# A nanobody against a Halomonas DUF1232 protein

The starting design is a nanobody that sets all three CDR loops against a largely helical surface of its target, a DUF1232 domain-containing protein from Halomonas. All structures and binding effects here come from computational prediction, not from experiments.

Target sequence: MINFHYQAYAKHFSNRAFWKKVKSLPGTFRDLIYYAKLLWYVMQEPGVPVAMKAAAVGALGYLISPVDMVPDVLPGGLVDDLAVVMSVLKMLDAYITPDMRRRARE

Starting nanobody: EVQLVESGGGLVQPGRSLTLSCAASGFDFDIYAMGWYRQAPGKQRELVAAISILSTDYADSVKGRFTISRDNAKNSIYLQMNSLRPEDTALYYCARISQNVKRPYLVWGQGTQVTVSS

Computed backbone of the complex, before any changes:
């Protein structure tokens, strides 16, 4: 488990909850919207290790999680939604394809 | 601990240029949006320029005159201010801009004074 501190948020993740959340976000979150969608596409890739898929589910669950979650002083200090998503995406860089990037822009 | 340290402010004549710098530490710099804000006496702090992973944004009052940039290797952002006007006089702050849908927040530097006067 590389990024275990996001596992508590995995319970909030489902495909339905994720897309509902993303479609509700205003355009001021365009970076977050793009990278969250990219993570969602990348985690579907069959070759991605189970631990990395679990980290992705935790990160996206954190994004979906309800308001009023206690501020999380995690190892590395990652409380920003974009920073959490990007920390997992950096581990998955080798799995990202141009098609996934195109779909995330849509 | 997150630290943002601004420098490069000063007194300049109208029409001249200044470059502000902000050195950042204590966080993973290259994944955060960053910005420059300014506050003139008696006024609210306002966004001047922002730089994210995908884009830059500017206040209408500074478009074409100011340019924000970042150097991830040096954990720094810069503000090139050309054609300075007296109304640009303000305390300029570096900020780390949160993209948190639940709890938006900013982290501020100490500020650097820019005074544009004859």
């Amino acid at each position: 488990m590389i990024n275990f501190h996001y596992q508590a948020y995995a319970k909030h993740f489902s495909n339905r909850a994720f897309w509902k959340k993303v479609k509700s976000l205003p355009g001021t979150f365009r970076d977050l919207i793009y990278y969250a969608k990219l993570l969602w596409y990348v985690m579907q890739e069959p070759g991605v290790p189970v631990a990395m898929k679990a980290a992705a589910v935790g990160a996206l669950g954190y994004l979906i999680s309800p308001v009023d979650m206690v501020p999380d002083v995690l190892p590395g200090g990652l409380v920003d939604d974009l920073a959490v998503v990007m920390s997992v995406l950096k581990m998955l860089d080798a799995y990202i394809t141009p098609d996934m990037r195109r779909r995330a822009r849509e | 601990e997150v630290q943002l340290v601004e420098s490069g402010g000063g007194l300049v004549q109208p029409g001249r240029s200044l470059t502000l710098s902000c050195a950042a530490s204590g966080f993973d710099f290259d994944i955060y949006a960053m910005g420059w804000y300014r506050q003139a006496p008696g006024k609210q702090r306002e966004l001047v320029a922002a730089i994210s992973i995908l884009s830059t944004d500017y206040a209408d009052s500074v478009k074409g005159r100011f340019t924000i940039s970042r150097d991830n290797a040096k954990n720094s952002i810069y503000l090139q201010m050309n054609s300075l006007r007296p109304e640009d006089t303000a305390l300029y702050y570096c900020a780390r801009i949160s993209q948190n849908v639940k709890r938006p927040y900013l982290v501020w530097g100490q500020g650097t004074q820019v005074t544009v006067s004859s």

Numbering is sequential along each chain, with no antibody scheme. In CDR1, D28 and D30 form salt bridges with target K90, while I31 and Y32 sit around target A83. CDR2 meets target D31, Y34 and Y35. CDR3 hydrogen-bonds along the target's V79–L82 stretch, tucks V101 into a hydrophobic patch and pairs K102 with target D81. Each design is compared with the template, the best design so far.

## V101I

Binder V101 touches target L25, F29 and L63, and its backbone bonds to D81. With isoleucine, the modelled interaction is essentially unchanged, so valine stays. The extra carbon reaches target L32, apparently to little benefit.

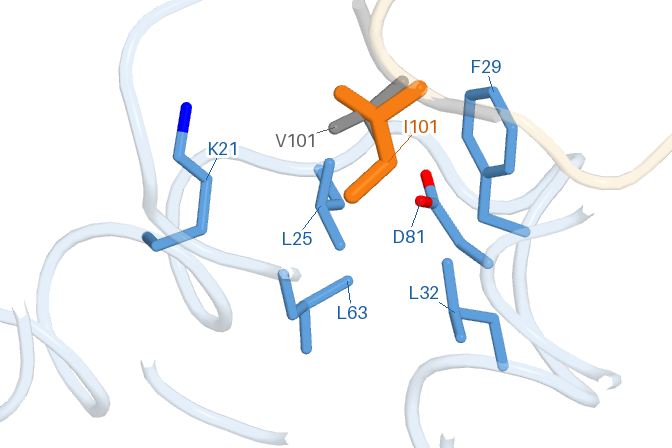
V101I beside target L25, F29, L32 and L63, with the old side chain gray, the new one orange and target residues blue. Throughout, dashed lines are the polar contacts of just the one model drawn; the discussion ignores those that don't recur across predictions.

## V101T

Threonine swaps one methyl of the same valine for a hydroxyl. The modelled interaction gets stronger, and this design becomes the template. T101 still touches target L25 and F29 and adds hydrogen bonds to K21 and D81, suggesting that it suits both the greasy patch and its charged rim.

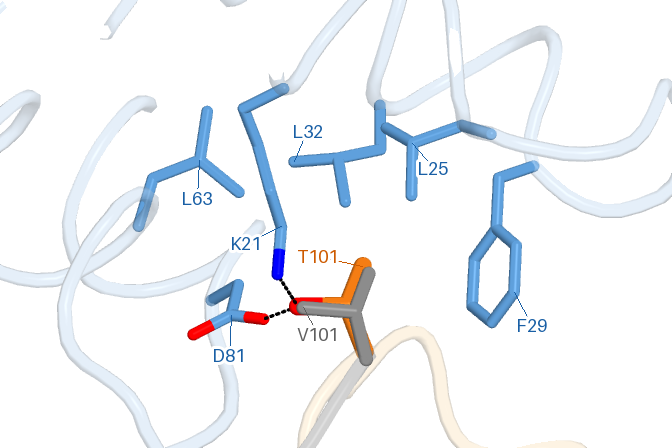
V101T among target K21, L25, F29 and D81.

## S98G

Binder S98 only grazes target F29 and D80. Removing its side chain weakens the modelled interaction. Binder N100, K102 and the more distant S55 each lose some packing, perhaps because glycine loosens CDR3.

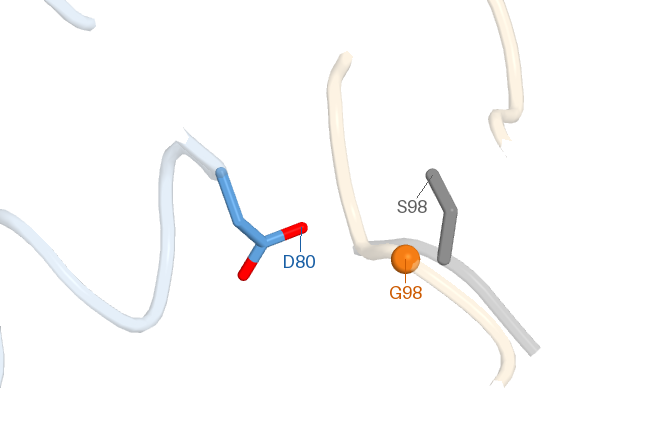
S98G next to target D80.

## I53S and K102Y

Binder I53 rests against target D31 and Y35. Binder K102 pairs with target D81, bonds to the backbone of Y62 and L63, and lies along V67 and V70. With serine and tyrosine in their places, the modelled interaction is much weaker. No reliable pose emerges; lost hydrophobic bulk, lost charge or both could be responsible.

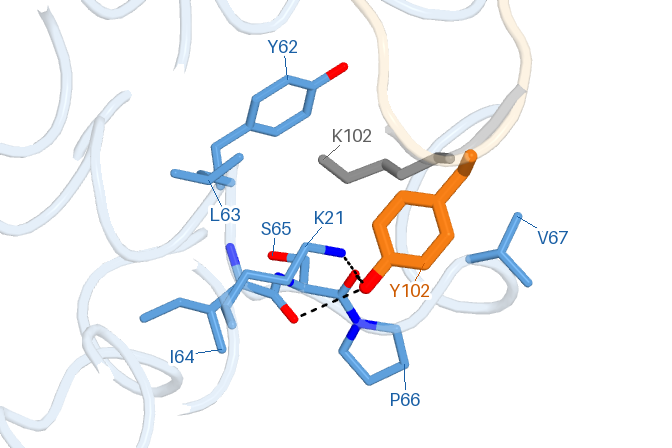
K102Y near target Y62, L63 and V67.

## T101W

Tryptophan replaces the threonine that links target K21 and D81. The result is a weaker modelled interaction. W101 keeps the packing and bonds to the backbone of target L63, but that probably fails to repay the loss of the hydroxyl's hydrogen bonds.

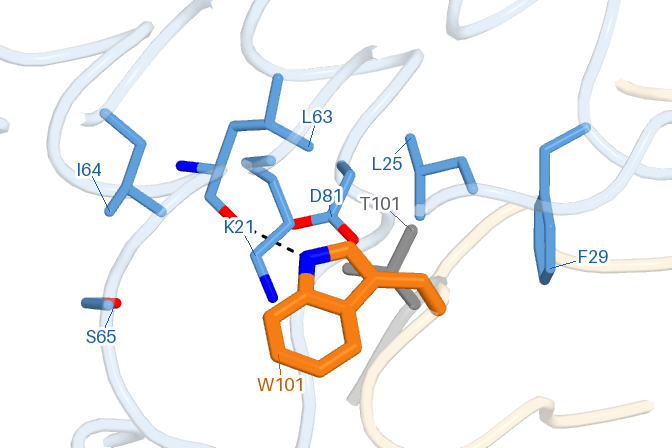
T101W with target K21, F29, L63 and D81.

## I53W and N100L

This design enlarges binder I53, beside target Y35, and puts leucine at N100, which bonds to target D80 and the backbone of V79. The modelled interaction weakens sharply, and the nanobody cannot be placed with confidence. Leucine cannot make asparagine's side-chain hydrogen bond and tryptophan may crowd CDR2, but their effects cannot be separated.

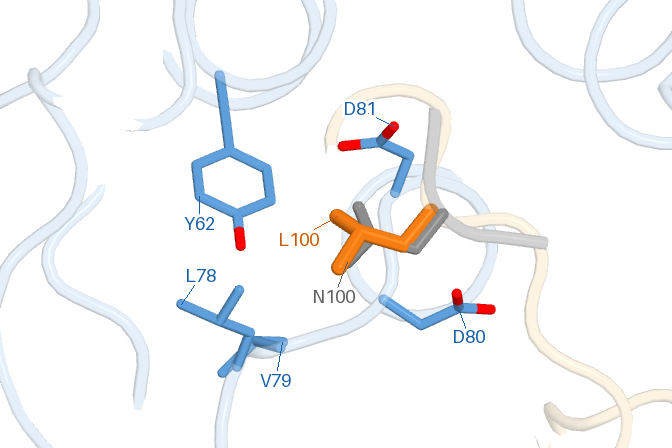
N100L alongside target V79, D80 and D81.

## S52H

Binder S52 hydrogen-bonds to target D31. Histidine here makes the modelled interaction weaker. The ring touches D31 without that bond and may be too bulky, although binder Y105 gains a bond to the backbone of target L78.

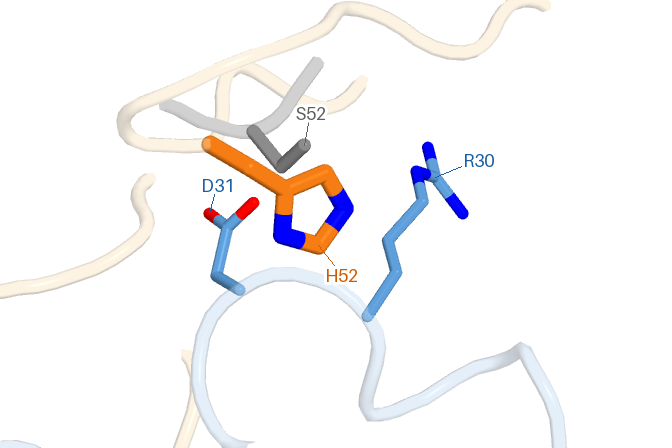
S52H facing target R30 and D31.

## Q99L

Binder Q99 leans on target L82, while its backbone bonds to D80, D81 and L82. Changing it to leucine greatly weakens the modelled interaction. There is no dependable pose to inspect, but glutamine may help hold this backbone pairing in register.

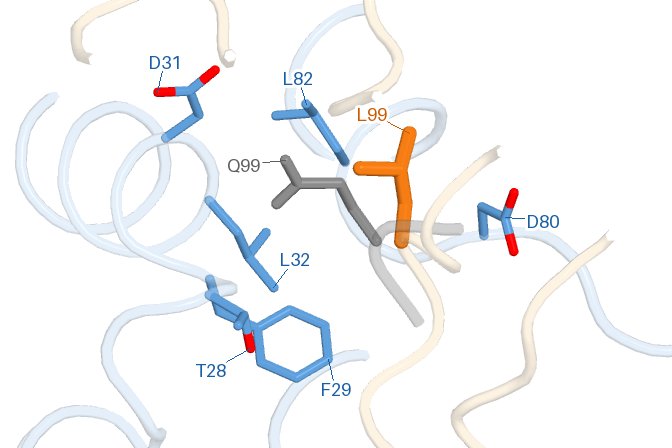
Q99L amid target F29, L32, D80 and L82.

## S98K

Lysine replaces the binder serine that brushes target F29 and D80. The modelled interaction becomes far weaker, with no convincing placement. Despite the nearby acid, a long cationic side chain seems not to fit.

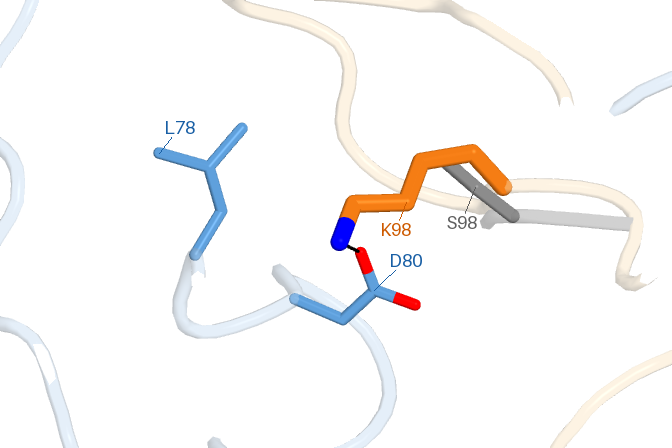
S98K near target L78 and D80.

## S52V

Valine removes the binder hydroxyl that bonds to target D31. The modelled interaction gets much stronger, making this the new template. V52 rests on D31, binder I53 gains contact with target L82, and CDR1 engages target K90 and A83 more fully. A compact, branched side chain plausibly seats CDR2 better than either serine or histidine.

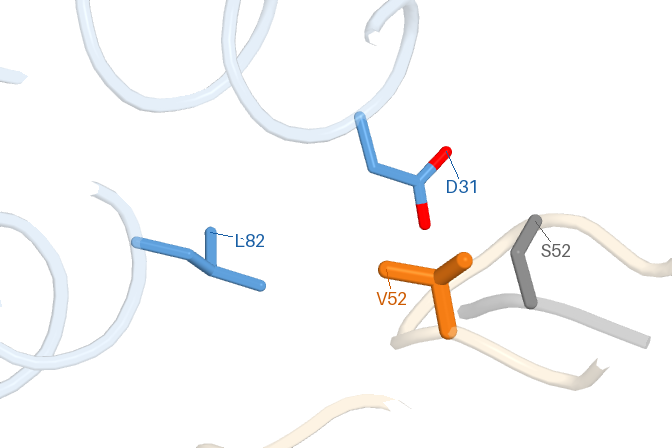
V52 replacing S52 beside target D31 and L82.

## V52N and K102W

Asparagine replaces the valine against target D31, and tryptophan replaces the lysine paired with target D81. Together they leave the modelled interaction much weaker and the pose unresolved. Both designs lacking K102 fare badly, which hints that its charge matters, though each carries another mutation.

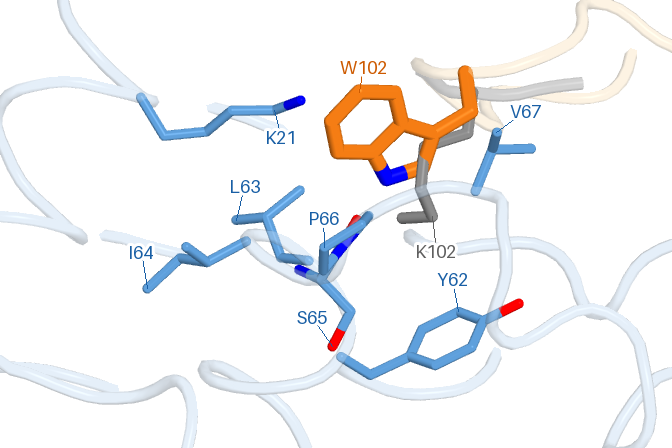
K102W by target Y62, L63 and V67.

## I53A

Binder I53 now contacts target Y35, L82 and M86. Trimming it to alanine weakens the modelled interaction severely. The backbone bond to target D31 and the contacts with Y35 and M86 survive, but L82 is out of reach, so filling this hydrophobic space appears important.

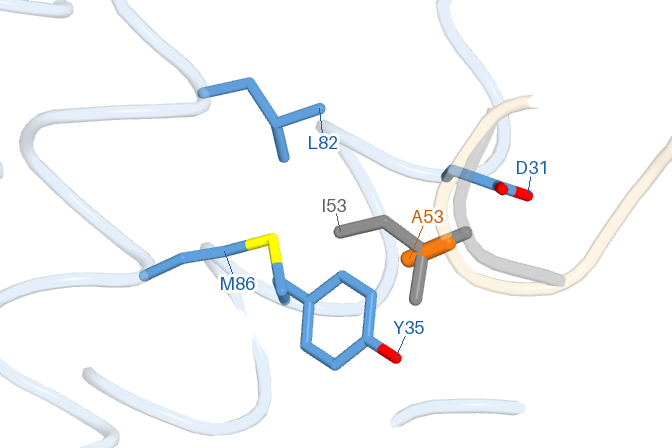
I53A among target D31, Y35, L82 and M86.

## I31L and L54V

Binder I31 sits on target A83 and M86, and binder L54 covers target D31, Y34 and Y35. With leucine and valine respectively, the modelled interaction gets weaker. L31 adds target S87, but V54 retains only its backbone bond to target D31. Binder D28 also loses its salt bridge, and N100 its bond to target V79. The shorter valine is a plausible cause, though neither mutation is tested alone.

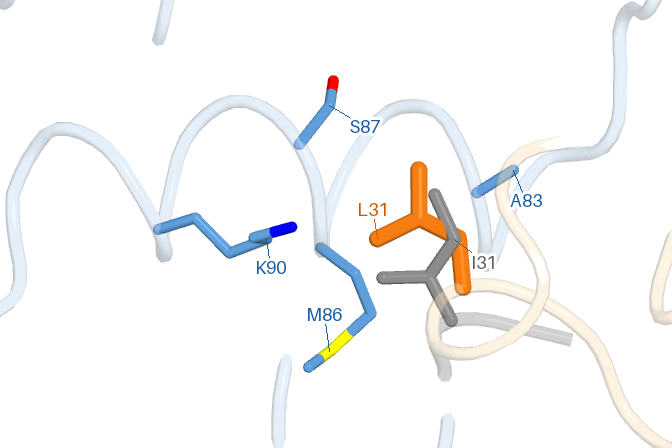
I31L against target A83, M86, S87 and K90.

## P104G

Binder P104 makes no lasting contact with the target. Glycine leaves the modelled interaction about level, and the template keeps proline. G104 is equally uninvolved, and the loss of binder Y105's bond to target L78 seems to cost little.

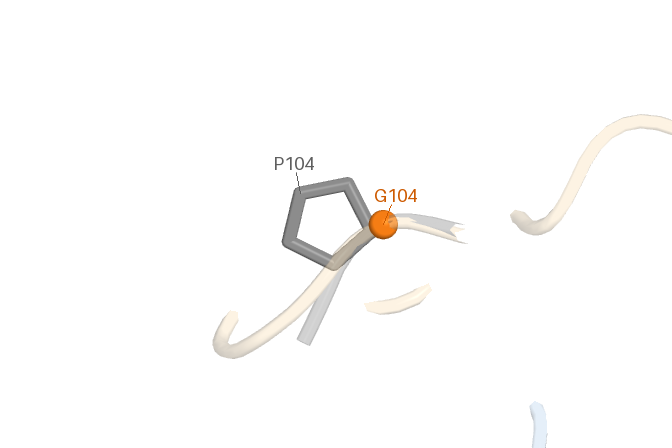
P104G, with no target residue close enough to draw.

## S98M

In this template, binder S98 just skims target D80. Methionine gives a far weaker modelled interaction. It reaches target L78 and D80, but binder T101 loses packing with target K21, and K102 with target Y62. The added bulk probably shifts CDR3.

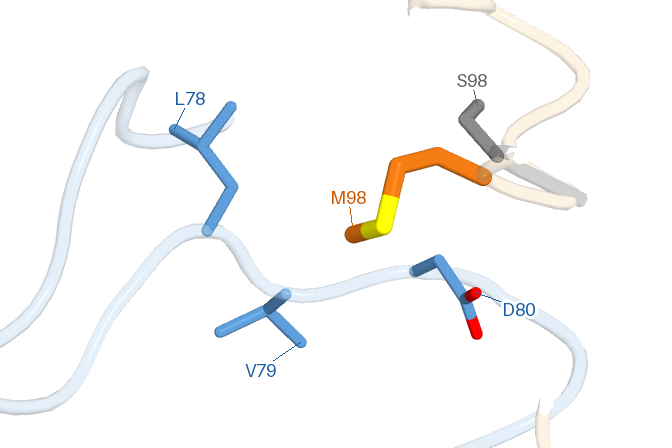
S98M beside target L78, V79 and D80.

## S98R

Arginine takes the same serine's place near target D80. The modelled interaction weakens greatly. R98 forms no salt bridge; it touches target L78 and bonds to its backbone, while binder Y105 loses its own bond there. Taken together, the variants suggest that this position needs something small but less flexible than glycine.

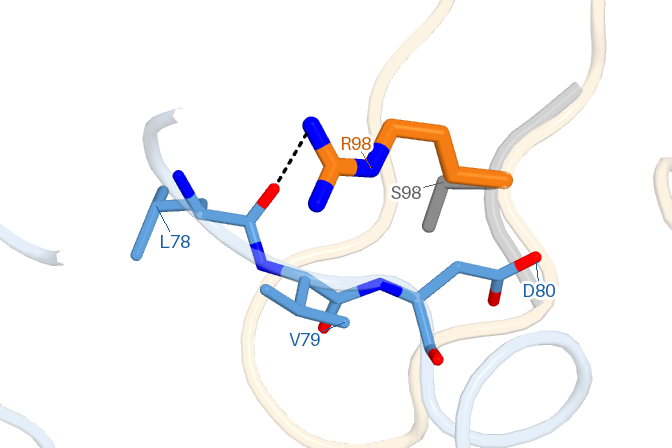
S98R with target L78, V79 and D80.

## D28E and L106V

Binder D28, paired with target K90, becomes glutamate, and binder L106, which has no persistent target contact, becomes valine. The modelled interaction strengthens, and both mutations enter the template. E28 keeps the salt bridge, V106 stays off the target, and binder K102 loses packing with target Y62. These contacts do not explain the gain, and neither mutation can take the credit alone.

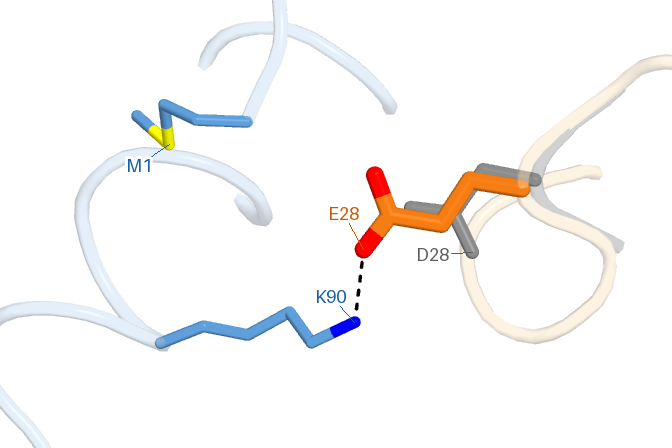
D28E near target M1 and K90.

## I53W and T56Y

Binder I53 touches target Y35 and L82, while the backbone of T56 bonds to target R30. Making both aromatic yields a much weaker modelled interaction. W53 lies against target Y35, M86, L89 and K90, and Y56 hardly reaches target R30. Binder residues 53 to 55 lose their backbone bonds to target D31, suggesting that the combined bulk displaces CDR2.

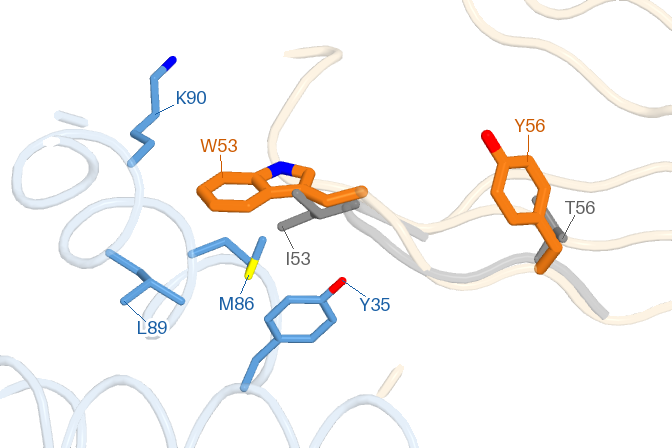
I53W and T56Y, with the old binder overlaid on the new pose, near target Y35, M86, L89 and K90.

## V101T, S52V, D28E and L106V together

The best design carries these four mutations. Its modelled interaction is much stronger than that of the starting nanobody, and its interface is confidently predicted.

Final nanobody: EVQLVESGGGLVQPGRSLTLSCAASGFEFDIYAMGWYRQAPGKQRELVAAIVILSTDYADSVKGRFTISRDNAKNSIYLQMNSLRPEDTALYYCARISQNTKRPYVVWGQGTQVTVSS

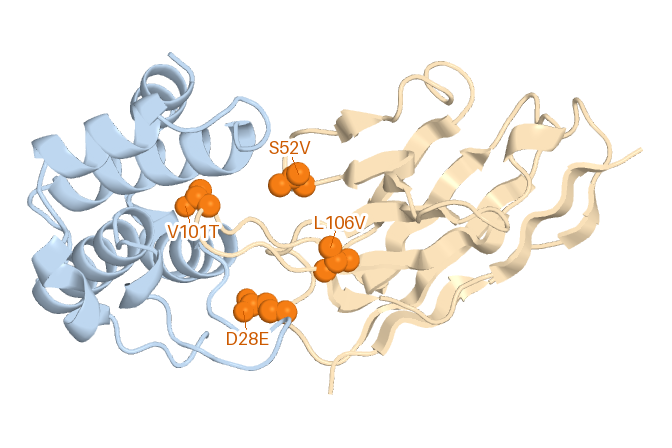
The whole final complex, with the target pale blue, the binder pale orange and the side chains that differ from the start as orange spheres.

The predictions favor a binder whose CDR3 backbone pairs with target D80–L82, with threonine at 101 bridging target K21 and D81. They support keeping serine at 98, glutamine at 99 and, less directly, N100 and K102. In CDR2 they favor compact valine at 52 and medium-sized aliphatic side chains at 53 and probably 54, which cover target Y35 while the loop hydrogen-bonds to target R30 and D31. In CDR1, the preferred design presents acids at 28 and 30 to target K90.

The changes to avoid are glycine or long side chains at binder position 98, bulky rings at 52, 101 and probably 53, and trimming I53. Extra contacts tend not to improve predicted binding when they come at the expense of the existing loop fit.